# A nanobody on a globin's helix-and-loop surface

Small, greasy residues sit beside a loop that exposes its polar backbone: that is the chemical problem of this site. Alanines, leucines and a glycine give a binder little to grip, so its side chains must fit closely. The loop's backbone also needs hydrogen-bonding partners, and charged residues around the patch can attract or repel.

The target is a globin, possibly one domain of a longer protein, and the binder is a nanobody. Both are numbered sequentially along the chains shown, not by an antibody scheme.

Target sequence: MNTPAFGTDDASYQAAGGIDGLRRLVDDFYRLMEQNPAAASVRRMHPDDLSGSRDKLACFLSGWLGGPRLYSERYGSIAIPSFHAQWPISEAHSAIWLDCMAQAIALQPWSGEFAEYLLRQLRVPAERIVQASRNRHAQA

Starting nanobody sequence: QVQLVESGGGLVRTGGSLRLSCAASGSTSSDYVFKWYRQAPGLQREWIATIRSDGSIQYASSVEGRFTGSRENEETVYLYLNNLEPEDTAVYYCEVVDIETLKYYWGQGTQVTVSS

Predicted starting complex, target first:
Amino acid sequence: MNTPAFGTDDASYQAAGGIDGLRRLVDDFYRLMEQNPAAASVRRMHPDDLSGSRDKLACFLSGWLGGPRLYSERYGSIAIPSFHAQWPISEAHSAIWLDCMAQAIALQPWSGEFAEYLLRQLRVPAERIVQASRNRHAQA
Amino acid sequence: QVQLVESGGGLVRTGGSLRLSCAASGSTSSDYVFKWYRQAPGLQREWIATIRSDGSIQYASSVEGRFTGSRENEETVYLYLNNLEPEDTAVYYCEVVDIETLKYYWGQGTQVTVSS
């Protein structure tokens, strides 16, 4: 059987190197966020200790890419947009977050083809978070 | 526009060694991450190593201990291929990503042939 296309079953999860690959990605992602002054506004939205944030993001990405639903196993069911809607998250914050992620992806053992696919997929939850935040704060 | 030139391929006997190089030119960026891949006939392209801008290097398990990367400067990297076996026969490719622009570029490849 040939390798399935990205986005079917767990093909994207396996292409990322499973949970170990995702943890490497997430570690680089948060390191880059801490090092980049342009990301300070997004960094301030996180706790001082990023260990929980690292684990939550890796577990979320596992399920998002078709792998095990580790976030719900460890943290319960999640409504990512609704949870984030409690803060006024803007398109500018989303763009900074995605830029840090794009740089972290560039460090991984992944070609540009997979990098492009992964970033397209990550824009989906990023857009949902911004819209949910906008909807909630429009009542204020 | 970034242009990549791989070199250093050739014919060697089993157990032999080669040094491949990859040089990027035409750059306005100072922050490159280099990646090495290889592709044997009829097979999919296989990642081999990533050389980061700070000089740190990650290797695929298939070549760990036998291949060694190094970074000469911001625009040039090497891959030392040691203890070569016929299964290492492939076209070896360099890919670079410019971290400032997040654009990826491929070289044209250099042939490595390992004879018994």
């Amino acid at each position: 059987m040939n390798t399935p296309a990205f986005g079917t079953d767990d093909a994207s999860y396996q292409a990322a190197g499973g949970i170990d690959g995702l943890r490497r990605l997430v570690d680089d992602f948060y390191r880059l966020m801490e090092q980049n002054p342009a990301a300070a506004s997004v960094r301030r939205m996180h706790p001082d200790d990023l260990s929980g944030s690292r684990d939550k993001l890796a577990c979320f990405l596992s399920g998002w890419l078709g792998g095990p639903r580790l976030y719900s196993e460890r943290y319960g069911s999640i409504a990512i947009p609704s949870f984030h809607a409690q803060w006024p998250i803007s398109e500018a914050h989303s763009a900074i977050w995605l830029d840090c992620m794009a740089q972290a992806i560039a460090l991984q053992p992944w070609s540009g083809e997979f990098a492009e696919y992964l970033l397209r997929q990550l824009r989906v939850p990023a857009e949902r978070i911004v819209q949910a935040s906008r909807n909630r704060h429009a009542q204020a | 526009q970034v242009q990549l030139v791989e070199s250093g391929g050739g014919l060697v006997r089993t157990g032999g060694s080669l040094r491949l190089s990859c040089a990027a030119s035409g750059s306005t960026s100072s922050d490159y991450v280099f990646k090495w891949y290889r592709q044997a006939p009829g097979l999919q392209r296989e990642w081999i190593a990533t050389i980061r801008s700070d000089g740190s290097i990650q290797y695929a398990s298939s070549v760990e201990g036998r291949f060694t990367g190094s970074r000469e400067n911001e625009e040039t990297v090497y891959l030392y291929l040691n203890n070569l076996e016929p299964e290492d026969t492939a076209v070896y490719y360099c890919e670079v990503v410019d971290i400032e622009t997040l654009k990826y570029y491929w070289g044209q490849g250099t042939q490595v042939t390992v004879s018994s």

Structures and outcomes alike are computed, not measured: each shift in binding reflects how a structure prediction model scores that variant's interface. Each variant is built on the parent sequence, the best design so far, and replaces it only if predicted to be better.

In the starting model, the binder's Lys35 in CDR1 reaches the target's loop backbone, while Tyr104 in CDR3 lies over Ala106, Ser111, Gly112 and Ala115 of the target. Arg52 in CDR2 pairs with the target's Asp28, though the target's Arg31 is also near.

## The CDR3 tyrosine and the CDR1–CDR2 side

The first variant carries Tyr104→Phe in CDR3. It is a much poorer predicted binder than the parent sequence. Tyr104 covers the target's Ala106, Ser111, Gly112 and Ala115, and the model no longer places Phe104 reliably. Phenylalanine lacks only the hydroxyl, so that group probably matters, although no hydrogen bond from it appears among the modelled contacts.

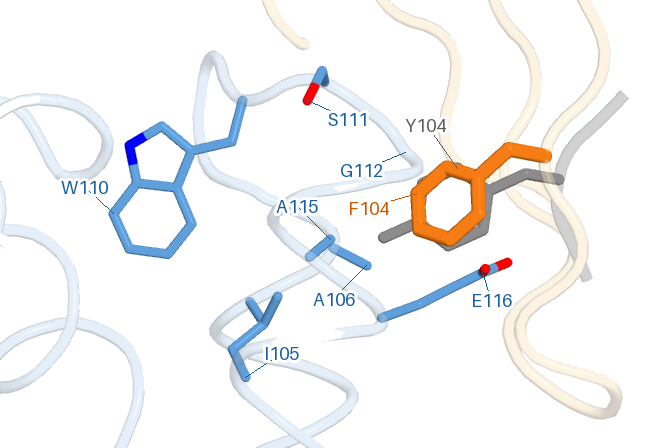
Close-up of Tyr104→Phe, with the old side chain gray, the new one orange and the target's residues, including Ala106, Ser111 and Ala115, blue. Dashes in these pictures mark polar contacts in a single prediction; the text goes by what most predictions agree on, which may be fewer bonds.

Next comes Lys35→His + Thr50→Ser + Arg52→Ser, spanning CDR1 and CDR2. The combination is predicted to be strongly damaging. Lys35 had hydrogen-bonded through its side chain to the backbone of the target's Ala106, Gln108 and Trp110. Histidine is shorter and may not reach them, but the three changes cannot be separated, and the new contacts are too uncertain to read.

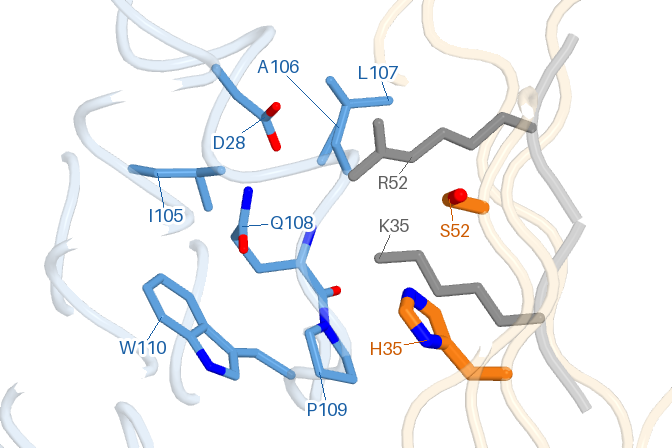
Close-up of Lys35→His and Arg52→Ser, with the target's Asp28, Ala106, Gln108 and Trp110 among the residues drawn.

Tyr104→Leu returns to CDR3 alone. This variant, too, is a much poorer predicted binder. Leucine is greasy enough for the alanines beneath it, but has neither ring nor hydroxyl, which is the likely reason that the tyrosine's place is not filled. The model gives no dependable position for the new side chain.

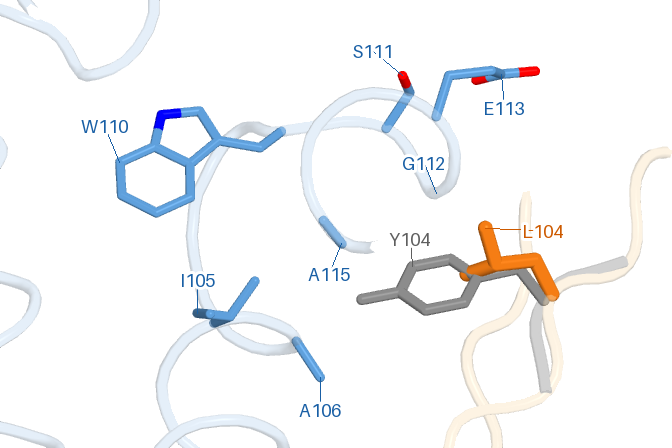
Close-up of Tyr104→Leu, laid onto the earlier design's pose, with the target's Ala106, Ser111, Gly112 and Ala115 among the residues drawn.

Thr50→His + Arg52→Tyr + Leu102→Phe changes two CDR2 positions and one in CDR3. Together they are predicted to be highly damaging. Thr50 had only grazed the target's Leu107 to Pro109, Arg52 had paired with Asp28 and touched Leu107, and Leu102 had rested on Ala102 and Gln103. Crowding by the bulkier histidine and phenylalanine is one possible cause, but nothing here isolates it.

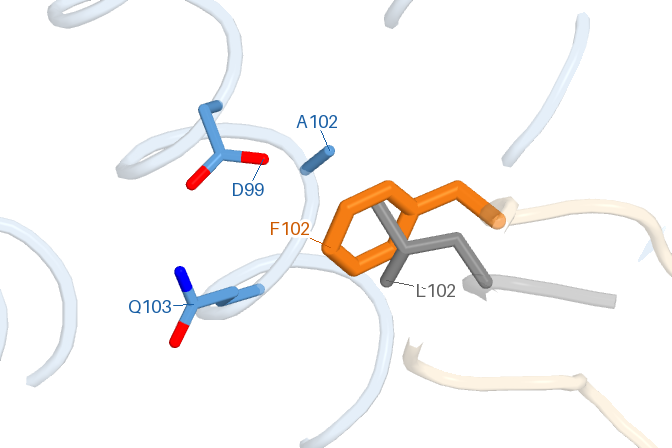
Close-up of Leu102→Phe, with the target's Asp99, Ala102 and Gln103 drawn.

## CDR3 across the helices

With Arg52→Leu + Ile99→Thr + Tyr104→Phe, the predicted binding again falls far below that of the parent sequence. Ile99 had been in contact with the target's Gln103, and all three new side chains lack a trustworthy placement. Tyr104→Phe was already damaging alone, so it may suffice to explain the loss; what the other two contribute is unknown.

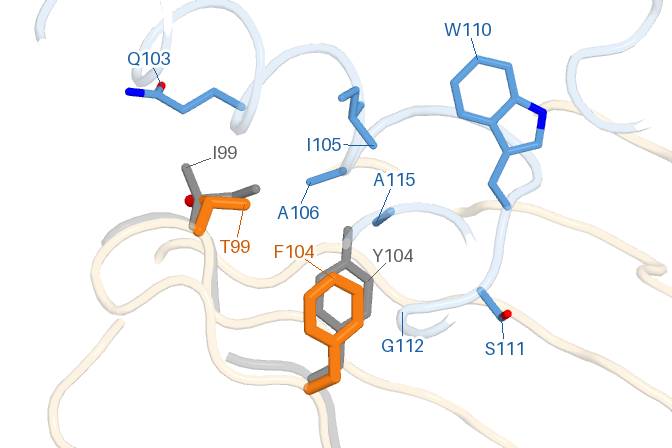
Close-up of Tyr104→Phe and Ile99→Thr, laid onto the earlier design's pose, with the target's Gln103, Ala106, Ser111 and Ala115 among the residues drawn.

Glu95→Phe + Leu102→Ser + Tyr104→Asp rewrites three CDR3 positions. The result is a far poorer predicted binder. Glu95 had used its side chain to hydrogen-bond to the backbone of the target's Gly112, despite the like charge of nearby Glu113. The aspartate probably suits position 104 badly, since it sets a charge against small, mostly apolar residues, but the shares of the loss remain unresolved.

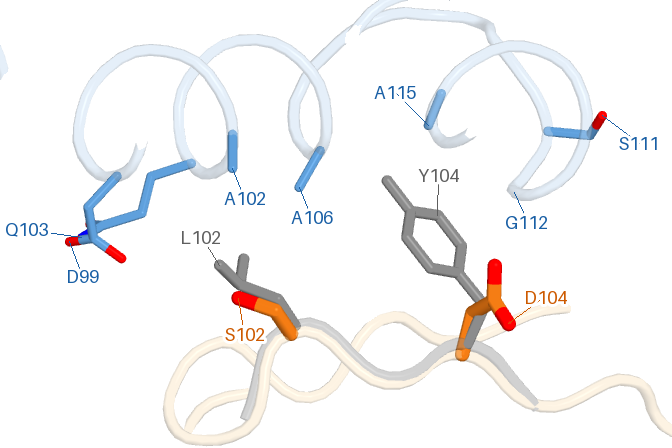
Close-up of Tyr104→Asp and Leu102→Ser, laid onto the earlier design's pose, with the target's Ala102, Gln103, Ala106 and Gly112 among the residues drawn.

Arg52→Tyr + Leu102→Pro + Tyr104→Ile follows, and it is predicted to be severely damaging. The parent's contacts with Asp28 and Leu107, with Ala102 and Gln103, and with the surface under Tyr104 are all put at risk at once. Isoleucine, like leucine, offers no aromatic ring, a likely part of the problem, though the model cannot say how much.

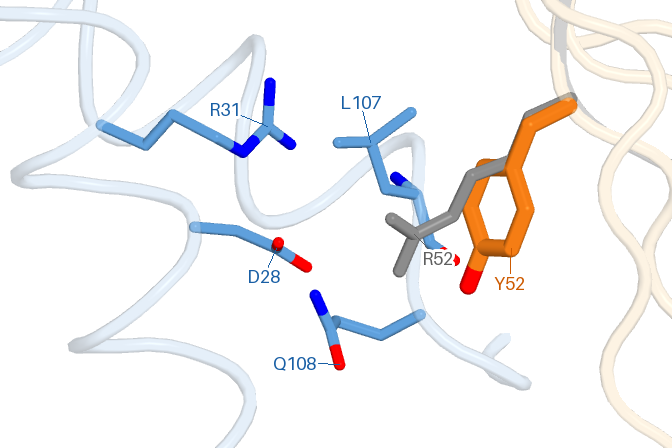
Close-up of Arg52→Tyr, laid onto the earlier design's pose, with the target's Asp28, Arg31, Leu107 and Gln108 drawn.

Tyr104→Thr is a single substitution, and also a much poorer predicted binder. Threonine keeps a hydroxyl but is far smaller than tyrosine, so it probably leaves much of the surface over Ala106 and Ala115 uncovered. Its own contacts are not modelled with confidence.

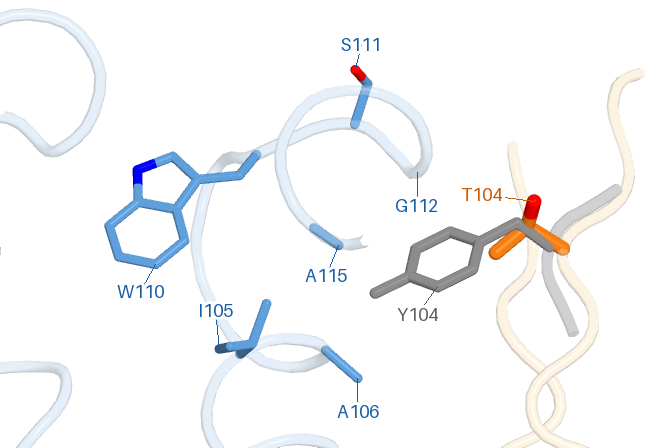
Close-up of Tyr104→Thr, laid onto the earlier design's pose, with the target's Ala106, Ser111, Gly112 and Ala115 among the residues drawn.

## The CDR1 core and the tip of CDR3

Val33→Ile adds a single carbon in CDR1. It is a better predicted binder and becomes the parent sequence. Val33 had only skimmed the target's Ala106 and Leu107, whereas Ile33 settles against Ala106, probably because it is slightly larger. Tyr37 gains a side-chain hydrogen bond to the backbone of Ser111, while Ile99 loses its contact with Gln103 and Tyr104 its contact with Ala106.

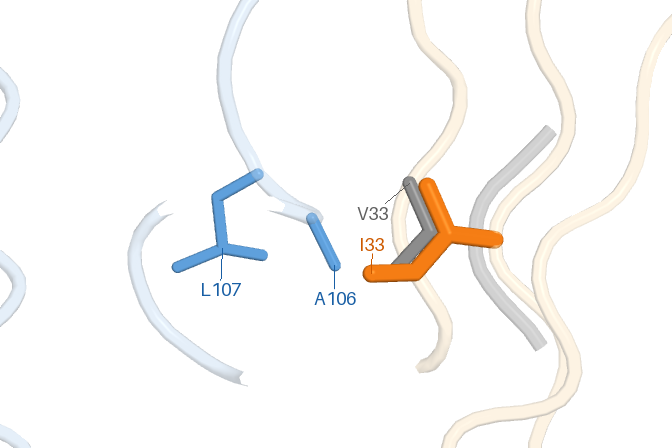
Close-up of Val33→Ile, with the target's Ala106 and Leu107 drawn.

Leu102→Thr, tested alone on the Ile33 parent, is predicted to be very damaging. Thr102 still meets the target's Ala102 but no longer Gln103, and the binder's Glu95, Tyr104 and Trp106 all lose contact with Ser111. The smaller, more polar side chain probably fills this spot less well.

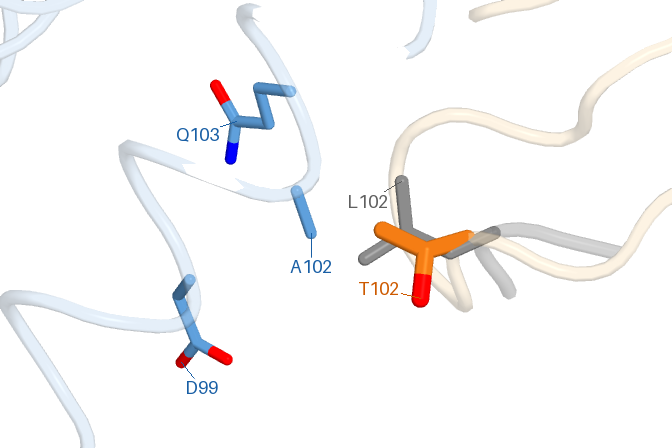
Close-up of Leu102→Thr, with the target's Asp99, Ala102 and Gln103 drawn.

Ser56→Thr + Glu100→Ser + Leu102→Thr sets the same threonine beside two other changes. This variant is a much poorer predicted binder. Neither Ser56 nor Glu100 had a lasting contact with the target, so Leu102→Thr, damaging by itself, is the likeliest source of the loss. None of the three new side chains is placed securely.

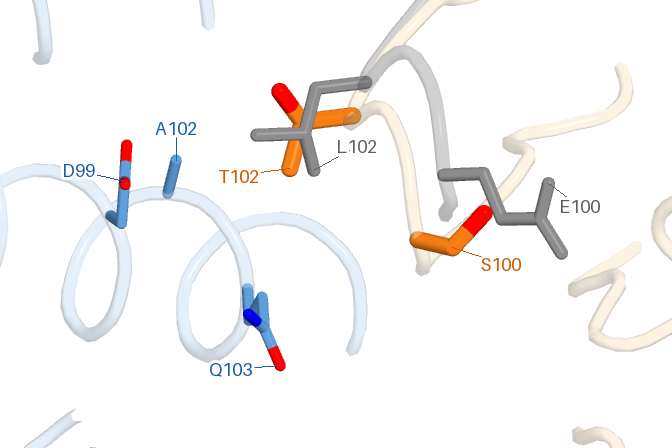
Close-up of Leu102→Thr and Glu100→Ser, with the target's Asp99, Ala102 and Gln103 drawn.

Tyr104→His tries a different ring in CDR3, and predicted binding drops sharply. In this parent, Tyr104 covers Ser111, Gly112 and Ala115 of the target. Histidine is aromatic but smaller and lacks the phenol hydroxyl, which may be why it fails to substitute; its modelled position is unreliable.

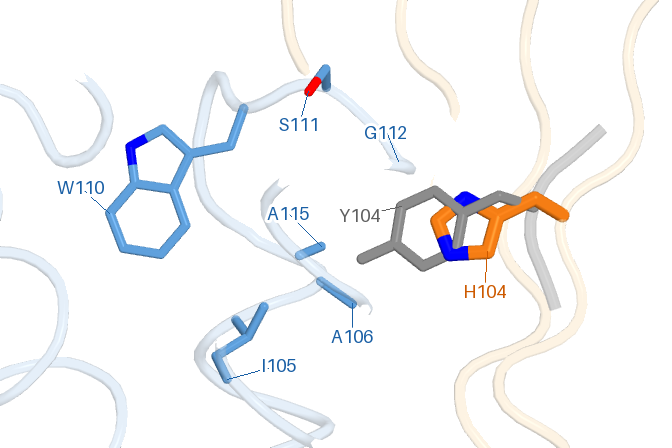
Close-up of Tyr104→His, with the target's Ala106, Ser111, Gly112 and Ala115 among the residues drawn.

Ser53→Leu + Ile99→Leu + Leu102→Thr joins a CDR2 change to two in CDR3. It is predicted to be strongly damaging. Leu99 gains contact with the target's Gln103, Thr102 keeps Ala102, and Leu53 touches nothing on the target. These contacts alone do not explain so large a loss, though Leu102→Thr had already proved costly in this parent.

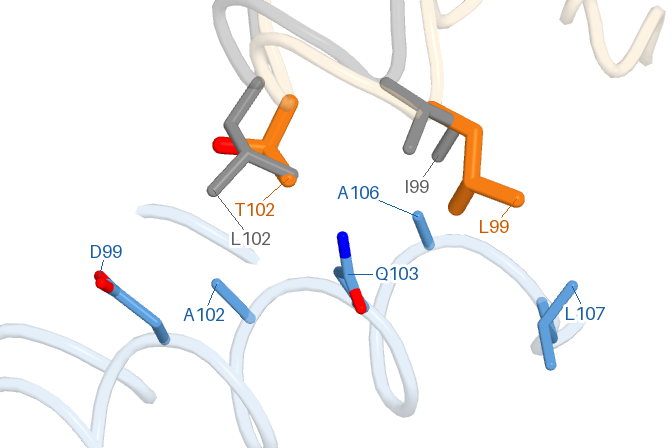
Close-up of Leu102→Thr and Ile99→Leu, with the target's Ala102, Gln103, Ala106 and Leu107 among the residues drawn.

## The CDR2 edge and its link to CDR3

Gln58→Asp, at the edge of CDR2, is predicted to be tolerated, with binding about level with the parent sequence, which is kept. Gln58 had only a marginal contact with the target's Leu107, and Asp58 has none that lasts. There was probably little to lose here.

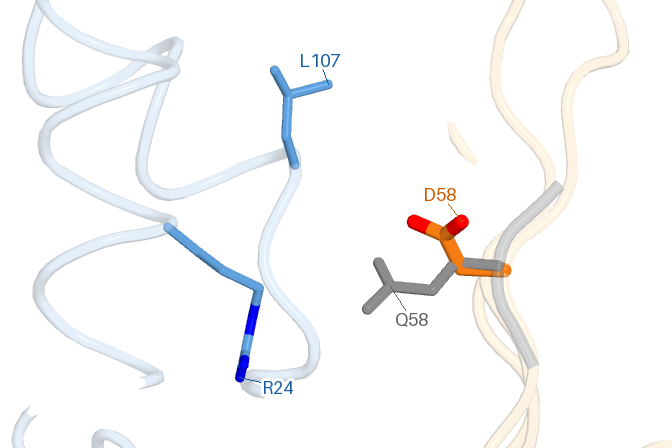
Close-up of Gln58→Asp, with the target's Arg24 and Leu107 drawn.

Tyr104→Phe reappears, now beside Ile33. Again it is a far poorer predicted binder. The old tyrosine met Ser111, Gly112 and Ala115, and the phenylalanine has no reliable placement. That the loss recurs in a second parent strengthens the inference that the hydroxyl matters.

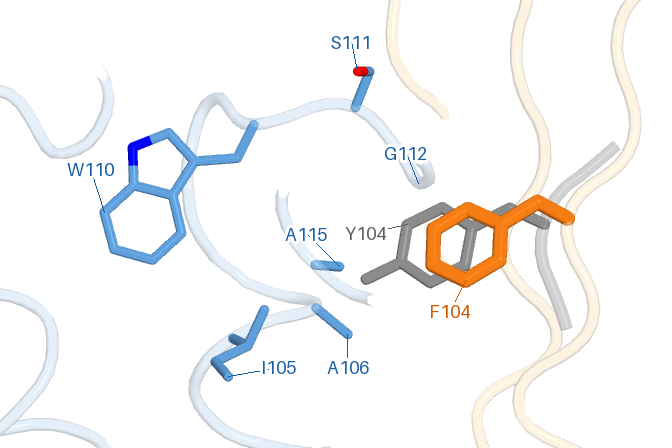
Close-up of Tyr104→Phe, laid onto the earlier design's pose, with the target's Ala106, Ser111, Gly112 and Ala115 among the residues drawn.

Arg52→Ala + Ser53→Leu + Leu102→Thr combines two CDR2 changes with one in CDR3. The set is predicted to be advantageous, and all three substitutions join Ile33 in the parent sequence. Thr102 now meets the target's Leu119 instead of Ala102 and Gln103. Thr50 gains Leu107, Ile99 regains Gln103, and the backbone of Tyr104 hydrogen-bonds to Glu116. In exchange, Ile33 loses Ala106 and Tyr37 its bond to the Ser111 backbone. Since Leu102→Thr was damaging alone, its effect seems to depend on its companions, but which of them matters is unresolved.

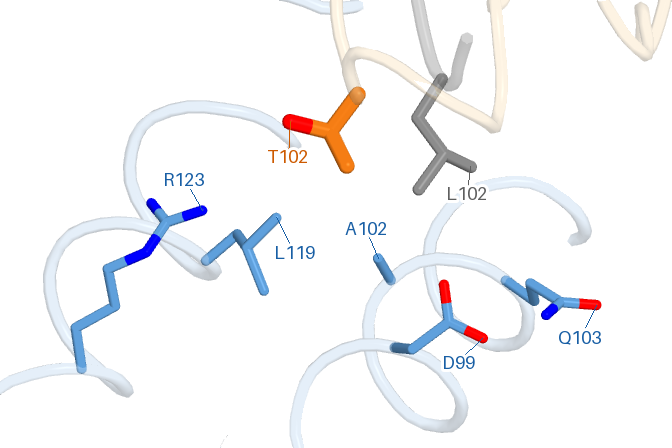
Close-up of Leu102→Thr, with the target's Ala102, Gln103, Leu119 and Arg123 among the residues drawn.

Glu95→Asp + Lys103→Arg + Tyr104→Ser alters three CDR3 positions, and is a much poorer predicted binder. Glu95 had bonded to the Gly112 backbone, Lys103 had lightly approached Glu116, and Tyr104 had spanned Ser111 to Glu116. Serine is far too small to replace tyrosine's ring, a probable contributor, but the three effects stay entangled.

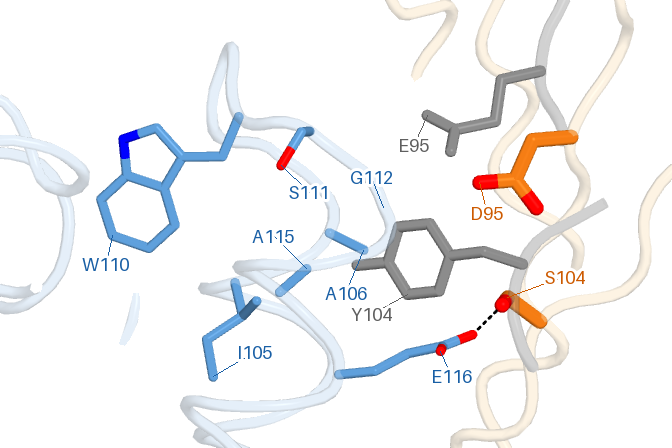
Close-up of Tyr104→Ser and Glu95→Asp, with the target's Ser111, Gly112, Ala115 and Glu116 among the residues drawn.

## The assembled interface

The best design overall carries Val33→Ile + Arg52→Ala + Ser53→Leu + Leu102→Thr, and is a better predicted binder than the starting nanobody. Its interface is modelled with confidence, but whether it binds in reality is unknown.

Final nanobody sequence: QVQLVESGGGLVRTGGSLRLSCAASGSTSSDYIFKWYRQAPGLQREWIATIALDGSIQYASSVEGRFTGSRENEETVYLYLNNLEPEDTAVYYCEVVDIETTKYYWGQGTQVTVSS

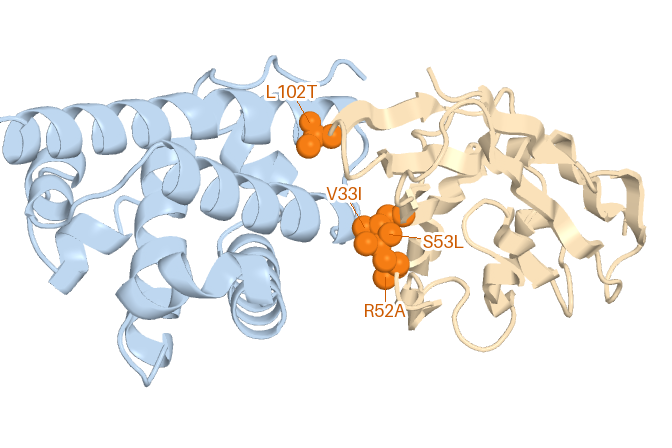
The whole final complex, with the target pale blue, the binder pale orange and the side chains that differ from the start shown as orange spheres.

## What this target wants from a binder

The predictions favor, above all, a tyrosine at binder position 104, over the target's Ser111, Gly112 and Ala115. Phenylalanine, leucine, threonine and histidine each fail there alone, so neither a ring nor a hydroxyl is enough by itself. Aspartate, isoleucine and serine fail only in combinations, which fits the same picture.

For the loop's backbone, they favor keeping Lys35, whose side chain bonds to Ala106, Gln108 and Trp110, and Glu95, whose side chain bonds to Gly112. The evidence is softer here, because both were changed only alongside other residues. At position 33, a slightly larger aliphatic side chain is favored: isoleucine over valine.

CDR2 is less clear-cut. Position 58 tolerates aspartate. At position 52, serine, tyrosine and leucine appear only in losing combinations and alanine only in a winning one, so the starting arginine is not indispensable, but no replacement has been judged alone. Position 102 depends on context: threonine is damaging by itself, yet acceptable with Ala52 and Leu53.

The changes to avoid are any replacement of Tyr104 and, more tentatively, any that gives up the side-chain bonds of Lys35 or Glu95. A substitution that fails alone may still merit a second test once its surroundings have changed.